Side-chain changes in a minibinder against FabZ

The target is the 3-hydroxyacyl-[acyl-carrier-protein] dehydratase FabZ from Shewanella sp.

Target sequence: MSNQMNTMDITEILKYLPHRYPFLLIDRVLDYTPGESLHAIKNVTINEPFFQGHFPVQPVMPGVLILEAMAQATGLLAFKTMSDDVPPPGVLYYFAGIDNARFRRVVEPGDQIHFDVKMIKERRGIGVFYGEAKVDGEVVCSAEIMCARREINQ

Starting binder sequence: GAEEKMMKVAKEMKKVFEKQGGKLSIEEALDFLYKMDEILDKAGDIKNSKALLLFFNTLLLAIANQ

All structures and effects described here come from computational prediction of the interface, and none has been confirmed by experiment.

1. Q: Binder F56, in helix 3, lies against target V64, L67, E68, F95 and I98. What does F56->L do?

A: The change is predicted to be neutral, and F56 stays. Leucine keeps only target L67 and F95, but binder F55, L60 and A64 pick up target V64, H19 and P18, respectively. This repacking may offset the missing ring.

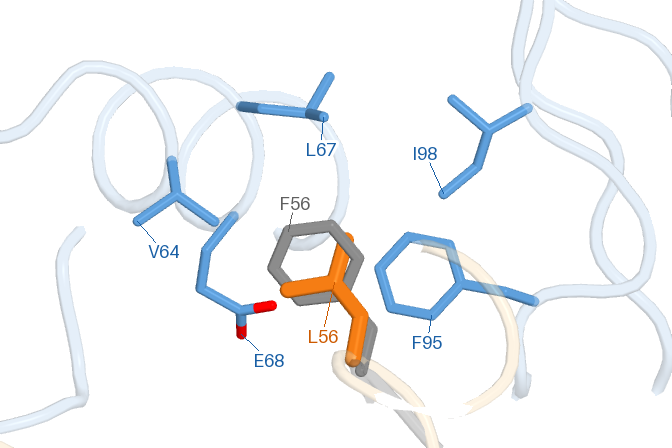
F56->L near target V64, L67, E68, F95 and I98, with the old side chain gray, the new one orange and target residues blue. In every panel, a dashed line is a polar contact in that particular model; the text follows the consensus of the predictions, so the two can differ.

2. Q: Binder L40, in helix 2, touches target V64 and F103. How does L40->W fare?

A: The variant is predicted to bind more weakly and is set aside. Tryptophan adds target L67 and A101, but binder I46 stops packing on A101 and binder K47 loses its hydrogen bond to target N100. The bulky ring probably disturbs the neighbouring binder loop.

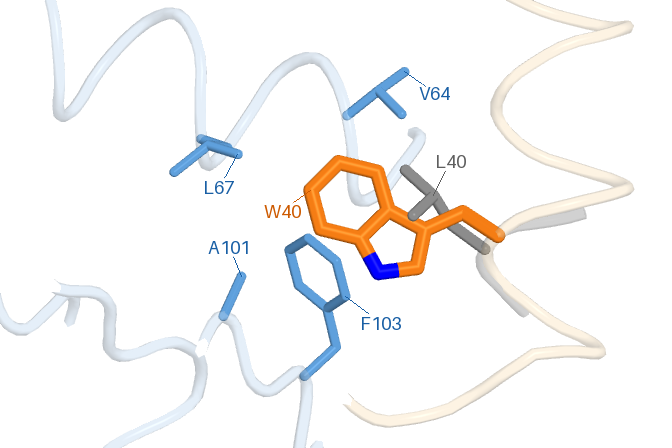
L40->W with target V64, L67, A101 and F103.

3. Q: Binder L30, in helix 2, meets target F23, P49 and F50. What follows from L30->Y?

A: The predicted effect is positive, and this becomes the best design so far. Tyrosine keeps those partners and also reaches target P22. A broad aromatic ring plausibly suits this patch of prolines and phenylalanines.

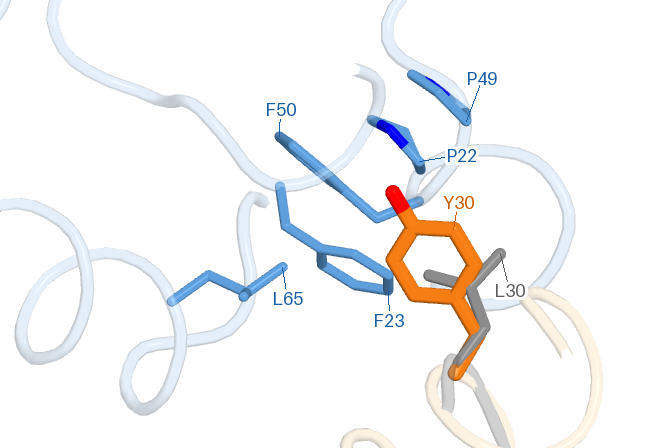
L30->Y among target P22, F23, P49 and F50.

4. Q: In helix 2, binder Y34 hydrogen-bonds to the backbone of target F50 and rests on G53 and H54, while binder D41 has no stable partner. What happens with Y34->R and D41->Q together?

A: The pair is predicted to be harmless, but is not carried forward. R34 only grazes target Q52, Q41 grazes target H54 and F55, and binder A64 gains target P18. These light contacts do not clearly explain why losing the tyrosine is tolerated.

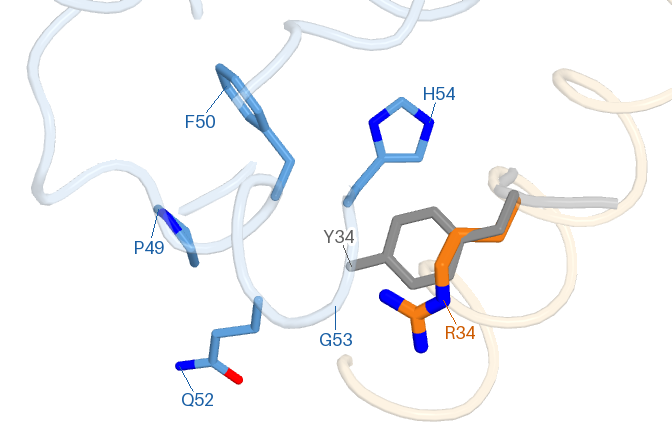
Y34->R with target F50, Q52, G53 and H54.

5. Q: Binder N57, in helix 3, sits against target Y94 and F95 and hydrogen-bonds to the F95 backbone. What about N57->Y?

A: By the model, this variant is less likely to bind, so N57 remains. Tyrosine keeps target Y94 and forms a hydrogen bond to target R150, but lets go of F95. The short amide's bond to the strand backbone seems to be worth more than the new one.

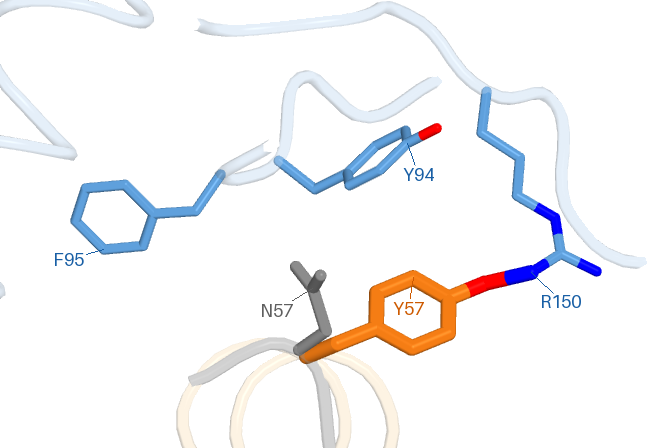
N57->Y with target Y94, F95 and R150.

6. Q: Binder L60, in helix 3, leans on target L92 and Y94. What is the effect of L60->H?

A: It is predicted to be deleterious and is dropped. Histidine moves to target E68 and F95, hydrogen-bonding to E68, while binder N48 loses its backbone bond to target I98. The new polar contact apparently cannot replace leucine's nonpolar packing on the strand.

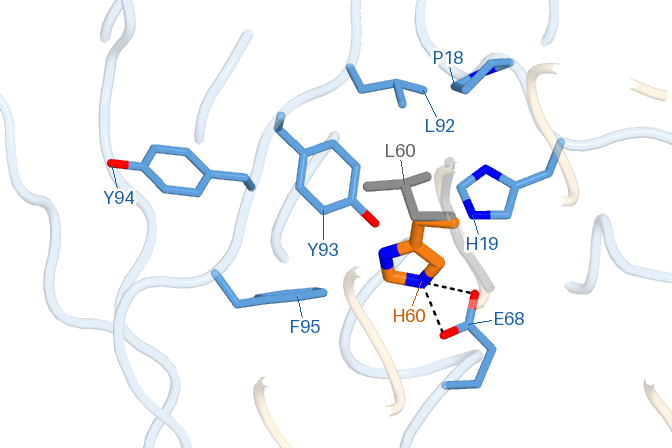
L60->H with target E68, L92, Y94 and F95.

7. Q: Binder F56 spans target V64, L67, E68, F95 and I98, and binder N57 holds target Y94 and F95. How do F56->V and N57->K fare together?

A: The variant is predicted to bind far more weakly, and neither change is kept. Valine touches only target F95, and lysine only target Y94, without the backbone hydrogen bond. Lost packing and the lost bond may both contribute, though their shares cannot be separated.

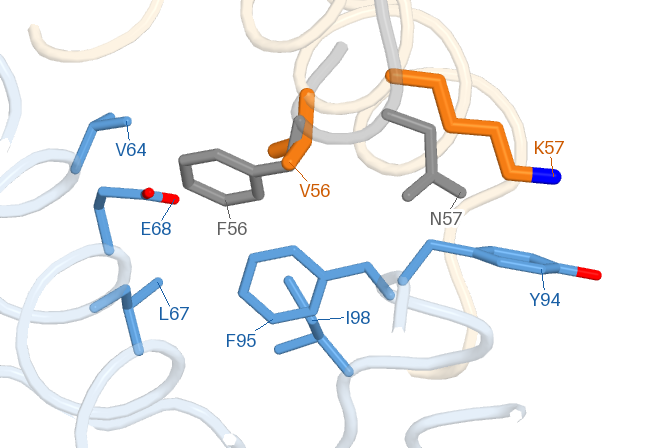
F56->V and N57->K with target V64, L67, E68, Y94, F95 and I98.

8. Q: Binder D37, in helix 2, lies against target P62 and V64 and hydrogen-bonds to H54 and the backbone of G63 and V64. Binder L60 touches target L92 and Y94. What comes of D37->V with L60->I?

A: The predicted effect is strongly negative, and the pair is discarded. The binder can no longer be placed reliably, so new contacts cannot be read. Valine's side chain cannot make aspartate's hydrogen bonds, which is a likely cause, but isoleucine's different branching may also matter.

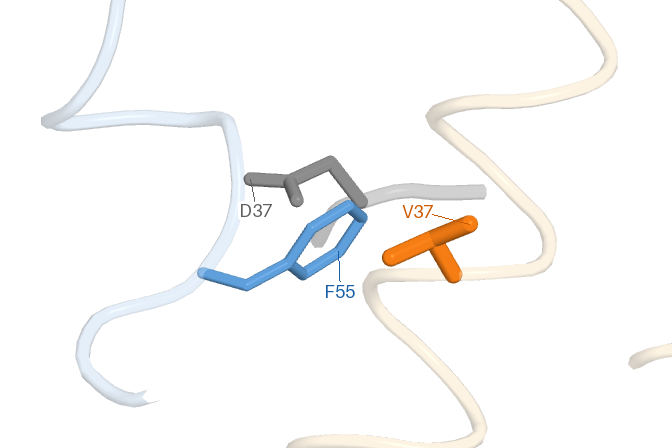
D37->V near target F55, with the old binder superimposed on the new pose.

9. Q: Binder L61, in helix 3, just brushes target R150 and I152. What does L61->E do?

A: It is predicted to be slightly harmful, so L61 stays. Glutamate finds no lasting partner despite the nearby arginine. Binder F56 also loses target E68, and binder L60 loses target L92, suggesting a small shift in how the helix sits.

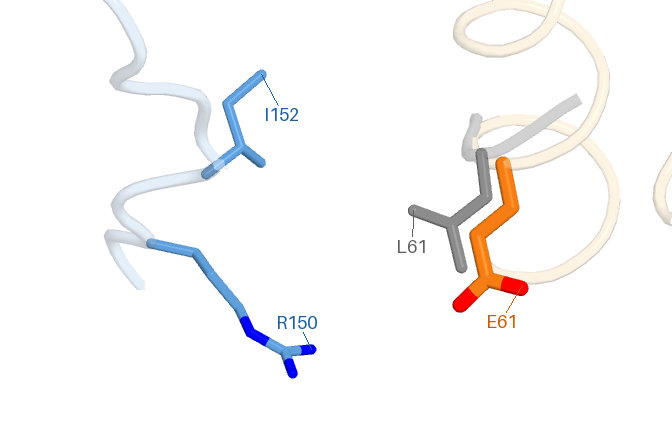
L61->E with target R150 and I152.

10. Q: Binder L33, in helix 2, nestles against target V64 and L65, and binder G44, in the following loop, skims target A101. What happens with L33->Y and G44->Y?

A: The variant is far less likely to bind, by the model, and is set aside. No dependable arrangement of the complex emerges. Tyrosine may be too large for the space at position 33, but this variant alone cannot assign the blame.

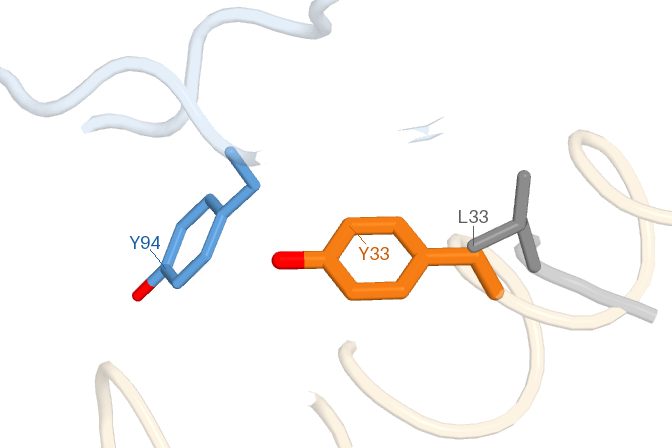
L33->Y near target Y94, with the old binder overlaid on the new pose.

11. Q: Binder Y34 bonds to the backbone of target F50 and covers target G53 and H54. How does Y34->V fare?

A: The predicted effect is negative, and Y34 stays. Valine makes no persistent target contact, and binder N48 loses its backbone bond to target I98. Since arginine is tolerated here alongside D41->Q, the trouble may be valine's short reach or its poor fit to a helix, more than the missing ring.

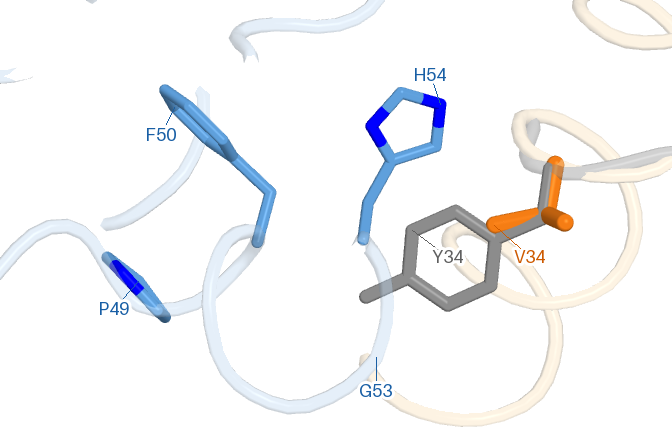
Y34->V with target P49, F50, G53 and H54.

12. Q: Binder L52, in helix 3, presses on target I98. What follows from L52->S?

A: This variant is predicted to bind more weakly and is not kept. Serine hardly reaches target I98, binder S49 loses its backbone bond to that residue, and binder L40 and F56 lose some packing. Leucine probably helps seat the adjoining binder loop against the target strand.

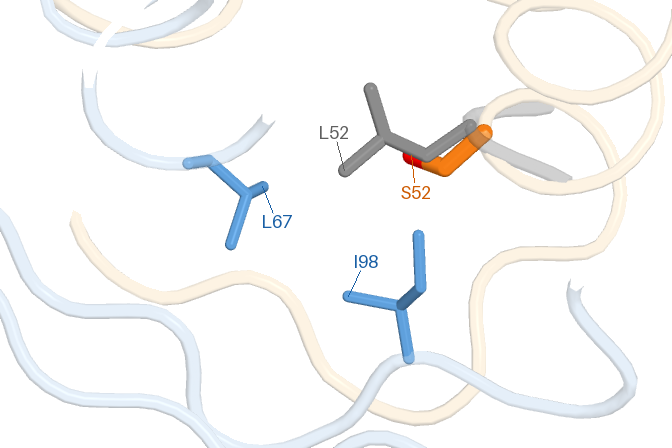
L52->S with target L67 and I98.

13. Q: Binder D41, in helix 2, has no consistent contact with the target. What is the effect of D41->M?

A: It is predicted to be slightly beneficial, and M41 joins Y30 in the best design so far. Methionine settles against target G63 and F103. Its flexible, nonpolar chain seems to extend the packing beside binder L40 without displacing other contacts.

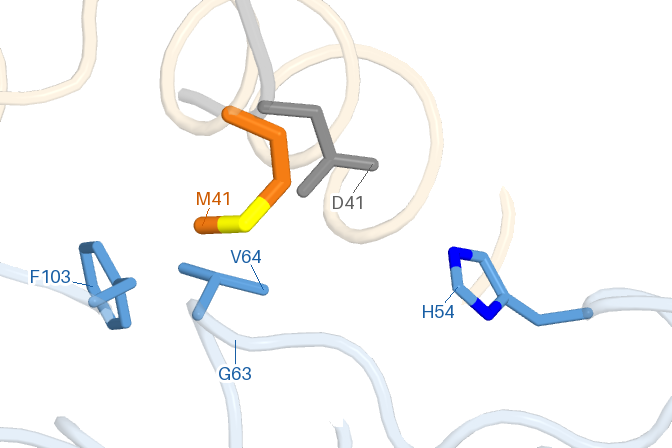
D41->M with target H54, G63, V64 and F103.

14. Q: Binder G44, in the loop, lightly touches target A101, R102 and F103. What does G44->Y do alone?

A: The change is predicted to be neutral, and G44 remains. Tyrosine finds no steady partner. Binder D45 stops packing on target R102, while binder L61 gains target Q154 and binder A64 gains target P18 and L92. This points to L33->Y as the likelier problem in variant 10, although that variant lacks M41.

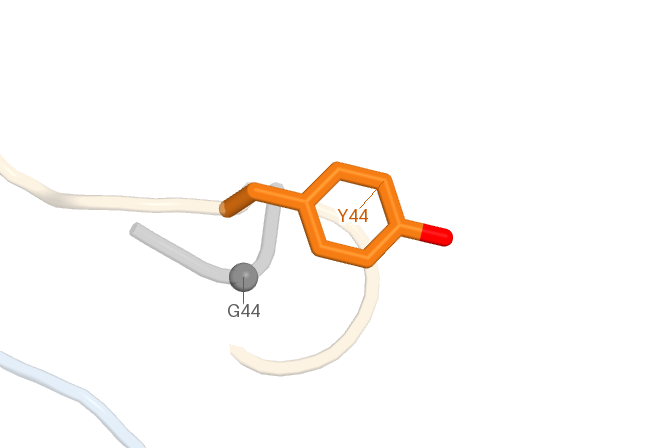
G44->Y, with no target residue close enough to be drawn.

15. Q: Binder A29, in helix 2, touches target F23, and binder L53, in helix 3, lies along target F95, A96, G97 and I98. What comes of A29->M with L53->V?

A: The variant is predicted to bind slightly more tightly and becomes the best design so far. Methionine stays on target F23, while valine keeps only target F95 and G97. Methionine may cover F23 more fully, but the contacts do not explain the gain, and neither change can be credited alone.

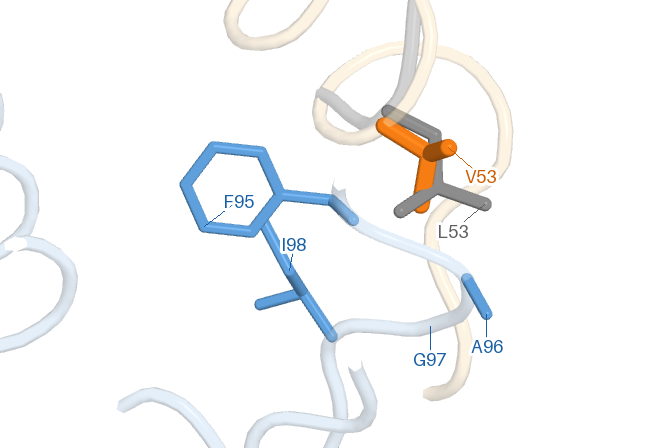
L53->V with target F95, A96, G97 and I98.

The best design overall carries A29->M, L30->Y, D41->M and L53->V. By the model, it is far more likely to bind than the starting design, and its interface is predicted with confidence.

Final binder sequence: GAEEKMMKVAKEMKKVFEKQGGKLSIEEMYDFLYKMDEILMKAGDIKNSKALVLFFNTLLLAIANQ

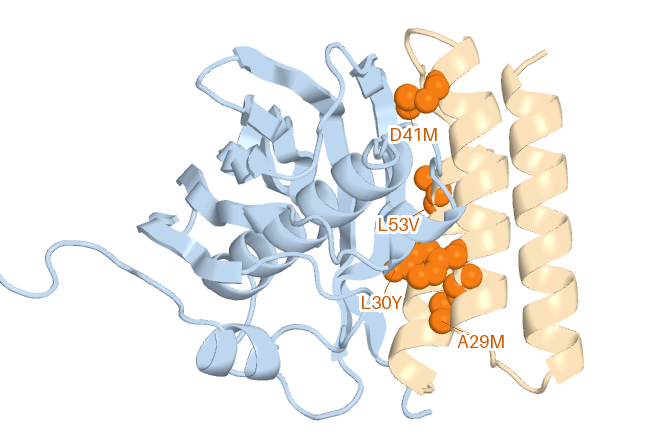
The whole final complex, with the target pale blue, the binder pale orange and side chains that differ from the start as orange spheres.

What does FabZ want from a binder? In helix 2, the predictions favor tyrosine at position 30 for the patch of target P22, F23, P49 and F50, leucines at 33 and 40 beside target V64, and, more modestly, methionine at 41 against target F103. They also favor keeping binder D37 and N57, short polar residues that hydrogen-bond to the target backbone, though the evidence for D37 comes from a paired change.

The binder loop pairs its backbone with the target strand from I98 to A101. In helix 3, the predictions favor nonpolar side chains: leucine at 52 on target I98, phenylalanine or leucine at 56 on target L67 and F95, and leucine at 60 on target L92 and Y94. Binder M29 and V53 are supported only as a pair.

The predictions disfavor large rings at binder positions 40, 57 and probably 33, valine at 34, and polar replacements such as serine at 52, histidine at 60 and, mildly, glutamate at 61. Added bulk is favored where it reaches more target surface while leaving the existing hydrogen bonds intact.